# Fitting a Nanobody to ClpS, Side Chain by Side Chain

How does a protein hold on to a surface that is oily and polar at once? That was the problem posed by this site on the bacterial ATP-dependent Clp protease adapter protein ClpS. Its helices and loops displayed aromatic rings among charged and hydrogen-bonding groups, and covering a ring could mean taking water away from a polar neighbour that then needed a new partner.

The target sequence was: MSNNILRQPQLQVETEELKRLRARLLPPYRVILYDDDYNEMNYVVFVLLHCINNLSQAEAERIMLTAHLTGSAIAAVCPKETAEFYQERLLSYGLTATIEPE

The starting nanobody was: DVQLVESGGGLVQAGGSLRLSCAASGFTFPALAEYWGRQAPGKGREWVSGIIVEDDDIAYASSVKGRFTISRDNAKNTLYLQMNNLKPEDTALYYCARVVYVDGVSFHYWGQGTQVTVSS

Predicted starting complex, target first:
Amino acid sequence: MSNNILRQPQLQVETEELKRLRARLLPPYRVILYDDDYNEMNYVVFVLLHCINNLSQAEAERIMLTAHLTGSAIAAVCPKETAEFYQERLLSYGLTATIEPE
Amino acid sequence: DVQLVESGGGLVQAGGSLRLSCAASGFTFPALAEYWGRQAPGKGREWVSGIIVEDDDIAYASSVKGRFTISRDNAKNTLYLQMNNLKPEDTALYYCARVVYVDGVSFHYWGQGTQVTVSS
């Protein structure tokens, strides 16, 4: 009872902190790379290696080939904010990518 | 009018060296990436080497690694490719490319190329 009104700023601070904690616990997002006929395949691999952290050469080649052969490929699975960053970077280098919750 | 002009090609004996230049003009936005590609007669285009302008991240195709060096001179707005220990299989039309990003759209520009011919 004593905490309701005078502690609304403190409760709101704890509520905001809980909201931030829940955002950190949200499911990861997929970064999906789509096929295009415009970009040369080894350019796509070069961009993937630059834009997506911790990809090996072989992984980047597999992602590029999967997108080429099937229309799309998952390039990364990561927190939402990171996926948004990856999507924008890929777009800026001329690749087509979307994100979606896993 | 945006333009990329390659120069420095020519005929060279195997084991020799050439330095290619790519002069950029007319661009109003900075490049995100620049790269060299090549096309041998009767073959598709092959990416050779590229540089990410913002952090100078550089990569090479495995066929040229250790022999070729990419570099930029920002003051001259020029991309270079130093080619050492040239082999007959390096014979190709070499072209440069620039990637810019403007208002949510990526643009790729290519030059017309400069011929490199390596004799055995």

All the structures and binding effects that follow were computed rather than measured, so however plausible, they remain predictions. Each candidate carried one swap and was compared with the baseline, the best design up to that point. Residues were numbered sequentially along each chain, with no antibody scheme applied.

## 1. L32P

The first candidate put proline in place of Leu32, in the nanobody's first binding loop, CDR1. The starting design had no reliable placement on ClpS, so the leucine had no contacts to assign. In the prediction, L32P appeared detrimental to binding and was dropped.

The variant could not be placed either. Proline restricts the backbone and may have distorted the loop, but there were no contacts to support that idea.

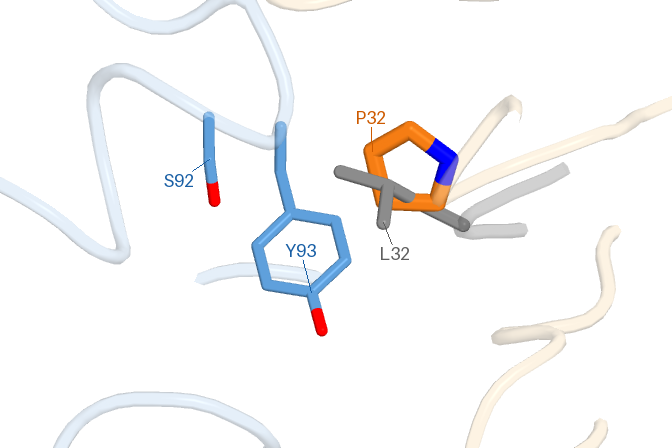
The L32P swap is shown with the old side chain in gray, the new one in orange, and target residues Ser92 and Tyr93 in blue. These views use one predicted model apiece and draw its polar contacts as dashes; only those that persist from model to model count as bonds in the text.

## 2. D57T

Over in CDR2, Asp57, likewise without assignable partners, became threonine. D57T yielded a binder expected to grip ClpS less firmly than the baseline, so the starting design stayed.

The binding position remained uncertain. Apparently, trading this negative charge for a small, neutral side chain was not enough to help.

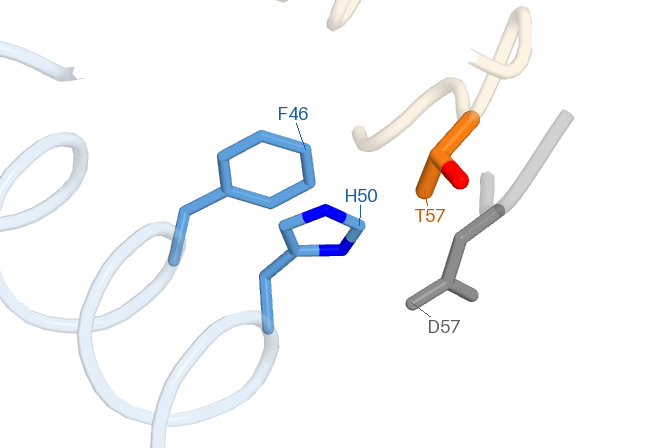
D57T is shown with target residues Phe46 and His50.

## 3. D57H

The same Asp57, still with no defined contacts, was changed to histidine. What followed for predicted binding was enhancement, and D57H entered the baseline.

The nanobody now took up a definite position, in which His57 just grazed the target's Phe46. A ring may have suited that aromatic neighbourhood better than aspartate or threonine did, although so faint a contact hardly explained the gain.

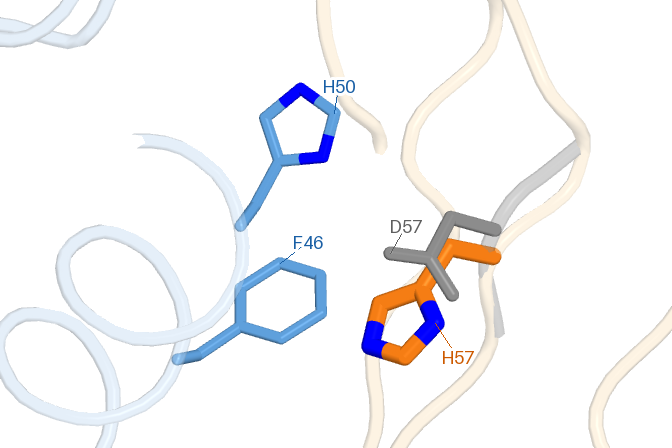
D57H is shown with Phe46 and His50 of ClpS.

## 4. I52Y

Ile52, also in CDR2, nestled against the target's Phe46, His50 and Tyr93. This candidate replaced it with tyrosine. I52Y appeared severely detrimental to modelled binding, and the isoleucine was kept.

No dependable arrangement of the complex remained. The likely reason was shape: a compact, branched hydrocarbon could fit among those rings, whereas a long, rigid phenol may have crowded them.

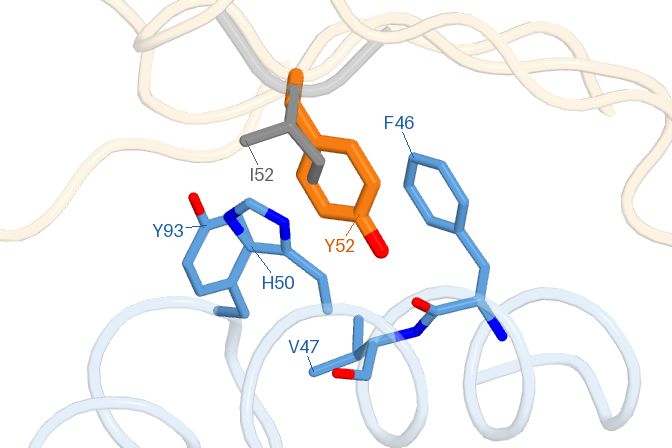
I52Y is shown with target residues Phe46, Val47, His50 and Tyr93.

## 5. E54L

Further along the loop, Glu54 made a hydrogen bond to the target's His50 and a salt bridge to its Arg89. Swapping it for leucine yielded a binder predicted to hold on far less firmly than the baseline, which stood.

The variant had no convincing position on ClpS. Leucine offers comparable bulk but neither a charge nor a hydrogen-bond acceptor, which suggested that the polar end of glutamate mattered.

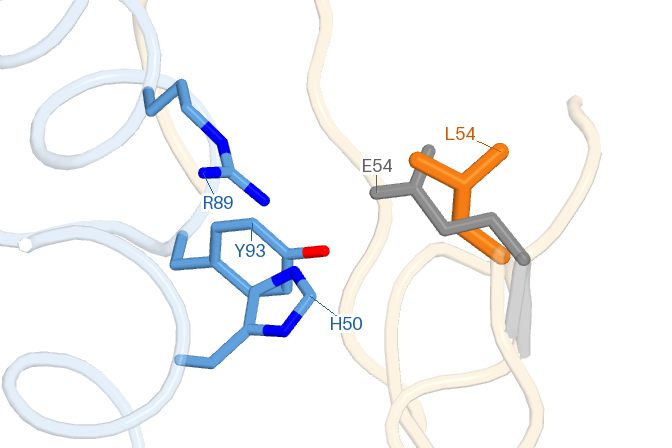
E54L, laid onto the earlier design's pose, is shown with target residues His50, Arg89 and Tyr93.

## 6. G50W

Gly50 of CDR2 only brushed the target's Phe46. Here the binder was changed by G50W, from the smallest residue to the largest. The computed consequence was a major impairment of binding, so glycine stayed.

The nanobody no longer settled into a clear orientation. Presumably there was too little room for an indole ring, though the backbone may also have needed glycine's flexibility.

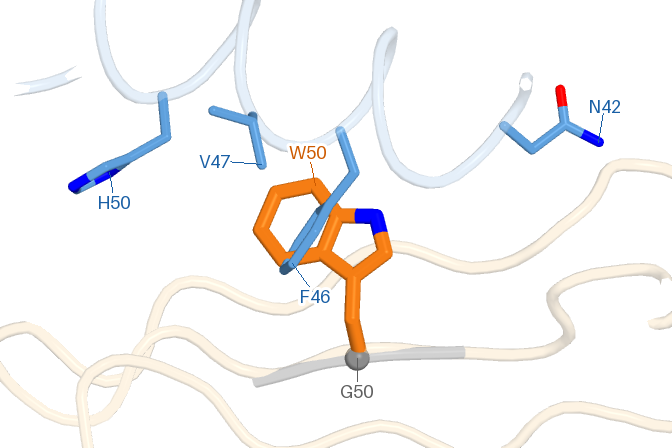
G50W, superimposed on the earlier design's pose, is shown with target residues Asn42, Phe46, Val47 and His50.

## 7. G104T

In CDR3, Gly104 had no lasting contact with ClpS, and this candidate made it threonine. G104T appeared strongly detrimental to predicted binding and was not retained.

The placement became unreliable, and there was no lost contact at this position to blame. Glycine can adopt backbone angles that are difficult for a branched residue such as threonine, so its job may have been to shape the loop.

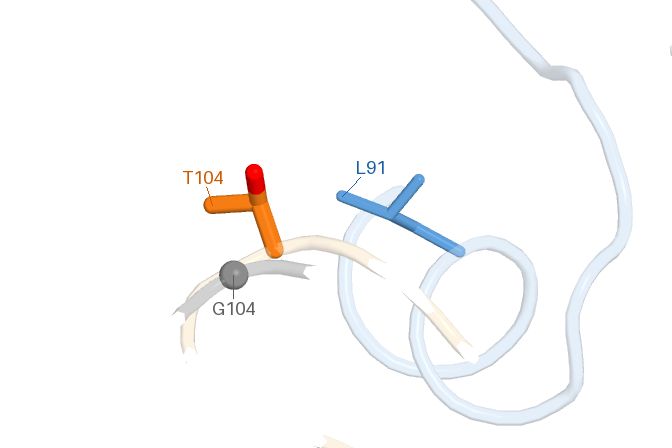
G104T, laid onto the earlier design's pose, is shown with the target's Leu91.

## 8. E54Y

Back in CDR2, tyrosine replaced Glu54, the partner of the target's His50 and Arg89. E54Y yielded a binder whose modelled grip was much weaker than the baseline's, and glutamate remained.

As with leucine, no trustworthy complex emerged. Tyrosine can form hydrogen bonds, but it is bulky and neutral, and probably could not stand in for a carboxylate facing arginine.

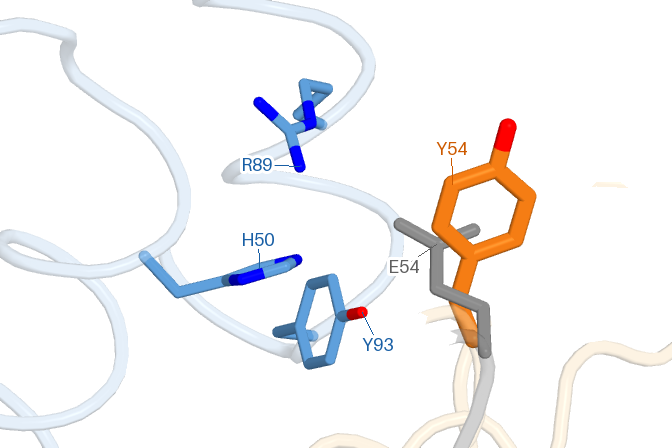
E54Y, superimposed on the earlier design's pose, is shown with His50, Arg89 and Tyr93 of ClpS.

## 9. L32Q

In the baseline, Leu32 of CDR1 rested on the target's Ser92 and Tyr93. The binder was changed by L32Q. What followed was an enhancement of predicted binding, and the swap joined D57H in the baseline.

Gln32 still lay against both residues and added a hydrogen bond to Ser92. That combination plausibly explained the gain, with the stem of glutamine doing the packing and its amide meeting the serine.

Contacts shifted elsewhere too. The binder's Arg45 came to rest on the target's Glu40, while hydrogen bonds were lost from the binder's Trp47 backbone to Glu40, and from its Ser106 and His108 to the target backbone at Ser92 and Tyr93, respectively.

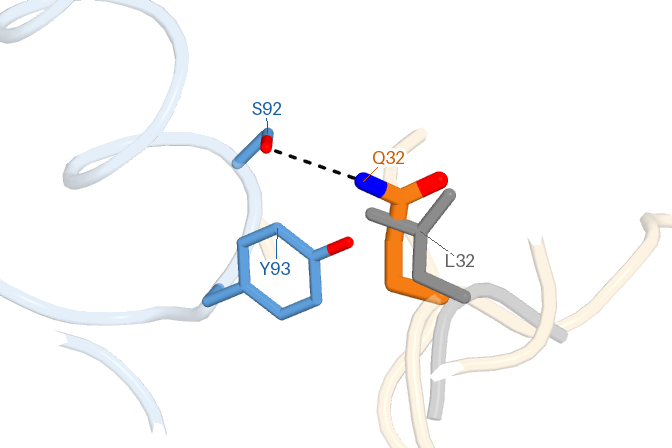
L32Q is shown with target residues Ser92 and Tyr93.

## 10. Y101N

Tyr101 in CDR3 lay across the target's Glu88 and Ser92 and formed a hydrogen bond with Glu88. Its replacement by asparagine appeared highly detrimental to computed binding, so tyrosine was retained.

The variant could not be positioned with any assurance. Asparagine can donate a hydrogen bond too, but it probably lacked both the reach and the broad packing face of the ring.

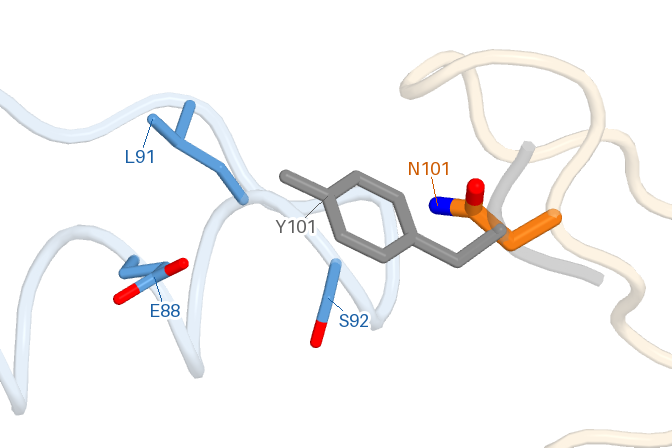
Y101N is shown with target residues Glu88, Leu91 and Ser92.

## 11. E54D

By now, Glu54 of CDR2 leaned on the target's His50 as well as hydrogen-bonding to it, and still paired with the target's Arg89. Aspartate offered the same charge on a chain one carbon shorter. E54D yielded a binder expected to hold ClpS less firmly than the baseline, and it was set aside.

The complex remained defined, but Asp54 made no consistent contact. The binder gained packing from His57 to the target's Phe46 and a hydrogen bond from Ser106 to the target's Leu91 backbone, while its His108 left the target's Tyr43. Taken with leucine and tyrosine, this suggested that position 54 needed both charge and reach.

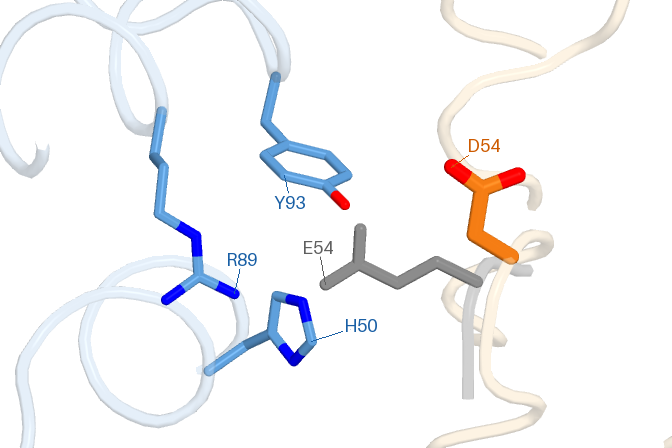
E54D is shown with target residues His50, Arg89 and Tyr93.

## 12. Q32P

Gln32 in CDR1 was hydrogen-bonded to the target's Ser92 and sat against both Ser92 and Tyr93. The binder was changed by Q32P. A large impairment of predicted binding followed, and glutamine stayed.

The nanobody lost its well-defined placement. Proline removed the side-chain amide and constrained the backbone, and either change could have contributed.

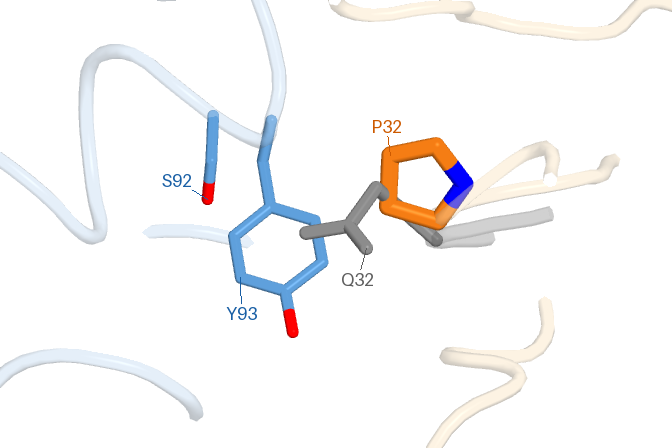
Q32P is shown with Ser92 and Tyr93 of ClpS.

## 13. H108R

His108 of CDR3 was tucked against the target's Tyr38 and Tyr43, and this candidate replaced it with arginine. H108R appeared highly beneficial to modelled binding and was carried forward with D57H and L32Q.

Arg108 gave up the ring contacts for a hydrogen bond to the target's Asn39. Meanwhile, the binder's Tyr35 gained packing against the target's Glu40, and the binder's Arg45 gained a hydrogen bond to the target's Asp37 backbone. All these partners belonged to one acidic loop, so a long, positively charged donor may have helped seat the nanobody along that whole stretch.

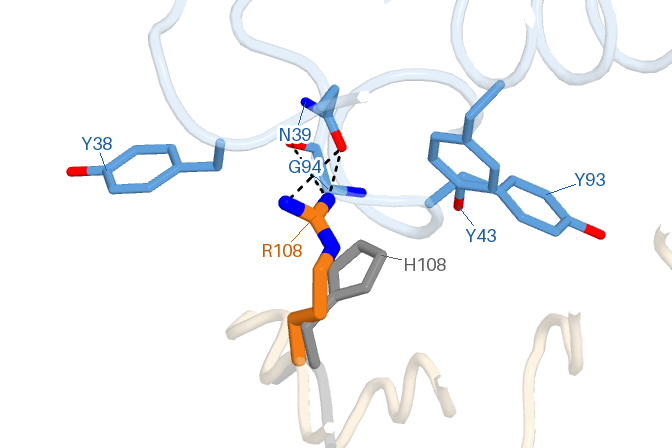
H108R is shown with target residues Tyr38, Asn39, Tyr43, Tyr93 and Gly94.

## 14. R108N

Next, Arg108, with its hydrogen bond to the target's Asn39, became asparagine. R108N yielded a binder predicted to grip less firmly than the new baseline, so arginine stayed.

Asn108 scarcely reached Asn39, and the bond from the binder's Arg45 to the target's Asp37 backbone disappeared. Polarity alone seemed insufficient without arginine's length, its charge, or both.

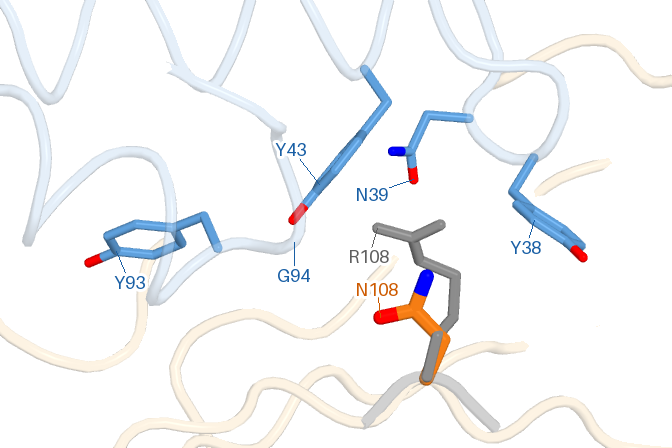
R108N is shown with Tyr38, Asn39, Tyr43, Tyr93 and Gly94 of ClpS.

## 15. Q32P

Gln32 still bonded to the target's Ser92 and rested on Ser92 and Tyr93. The binder was again changed by Q32P, this time with Arg108 present. What followed in the prediction was impairment, and the baseline held.

This time the complex stayed defined. Pro32 kept the Tyr93 contact but lost Ser92, and the binder's Glu54 stopped packing against the target's His50. The penalty was milder than before, perhaps because Arg108 supported the interface elsewhere. Proline had now trailed both leucine and glutamine, which suggested a cost in packing or loop shape beyond the missing hydrogen bond.

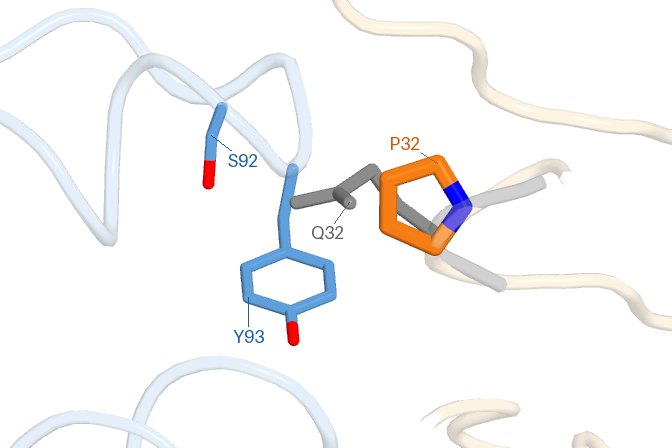
Q32P is shown with target residues Ser92 and Tyr93.

## 16. R108L

This candidate exchanged Arg108, the CDR3 hydrogen-bond partner of the target's Asn39, for leucine. R108L appeared detrimental to computed binding and was not kept.

Leu108 only skimmed the target's Tyr38 and Asn39, and the binder's Arg45 again lost its bond to the target's Asp37 backbone. Histidine, asparagine and leucine are all shorter than arginine and largely uncharged, so reach and charge both remained possible explanations.

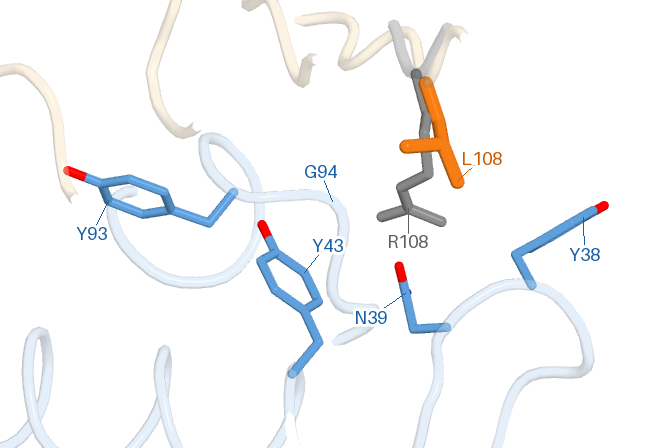
R108L is shown with target residues Tyr38, Asn39, Tyr43, Tyr93 and Gly94.

## What ClpS asked of a binder

The best design was candidate 13, which carried L32Q, D57H and H108R and was predicted to bind far better than the start, through a confidently modelled interface.

Its sequence was: DVQLVESGGGLVQAGGSLRLSCAASGFTFPAQAEYWGRQAPGKGREWVSGIIVEDDHIAYASSVKGRFTISRDNAKNTLYLQMNNLKPEDTALYYCARVVYVDGVSFRYWGQGTQVTVSS

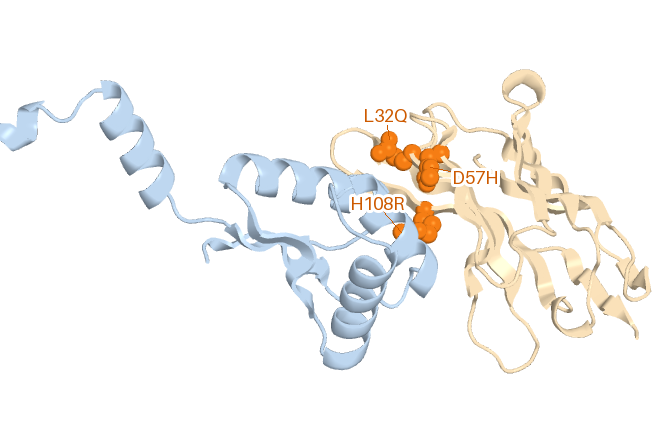
The whole final complex is shown with ClpS in pale blue, the nanobody in pale orange, and the side chains that differ from the start as orange spheres.

Against the target's aromatic patch of Phe46, His50 and Tyr93, the predictions favored compact, nonpolar side chains. The binder's Ile52 sat at the centre, supported by Ala33, Ala59 and Val99. At the edge, histidine was preferred at binder position 57, for reasons the contacts left unclear.

Around that patch, they favored polar side chains long enough to meet their partners. The binder's Gln32 reached the target's Ser92, its Glu54 paired with Arg89 while resting on His50, and its Tyr101 bonded to Glu88. Its Ser106 met the target backbone at Gly94.

Along the target's acidic loop, they favored hydrogen-bond donors and, apparently, positive charge. The binder's Arg108 engaged Asn39, and its framework Arg45 formed a salt bridge with Glu40 while bonding to the backbone of Asp37 and Tyr38. The binder's Tyr35 and Tyr95 also bonded to Glu40, and its Trp47 covered the target's Glu40, Asn42, Tyr43 and Phe46. Of this group, only position 108 was tested by swaps.

The predictions disfavored large rings at binder positions 50 and 52, proline at 32, a neutral or shortened residue at 54, and shorter side chains at 101 and 108. They also favored leaving Gly104 in place, even though it had no steady hold on ClpS itself.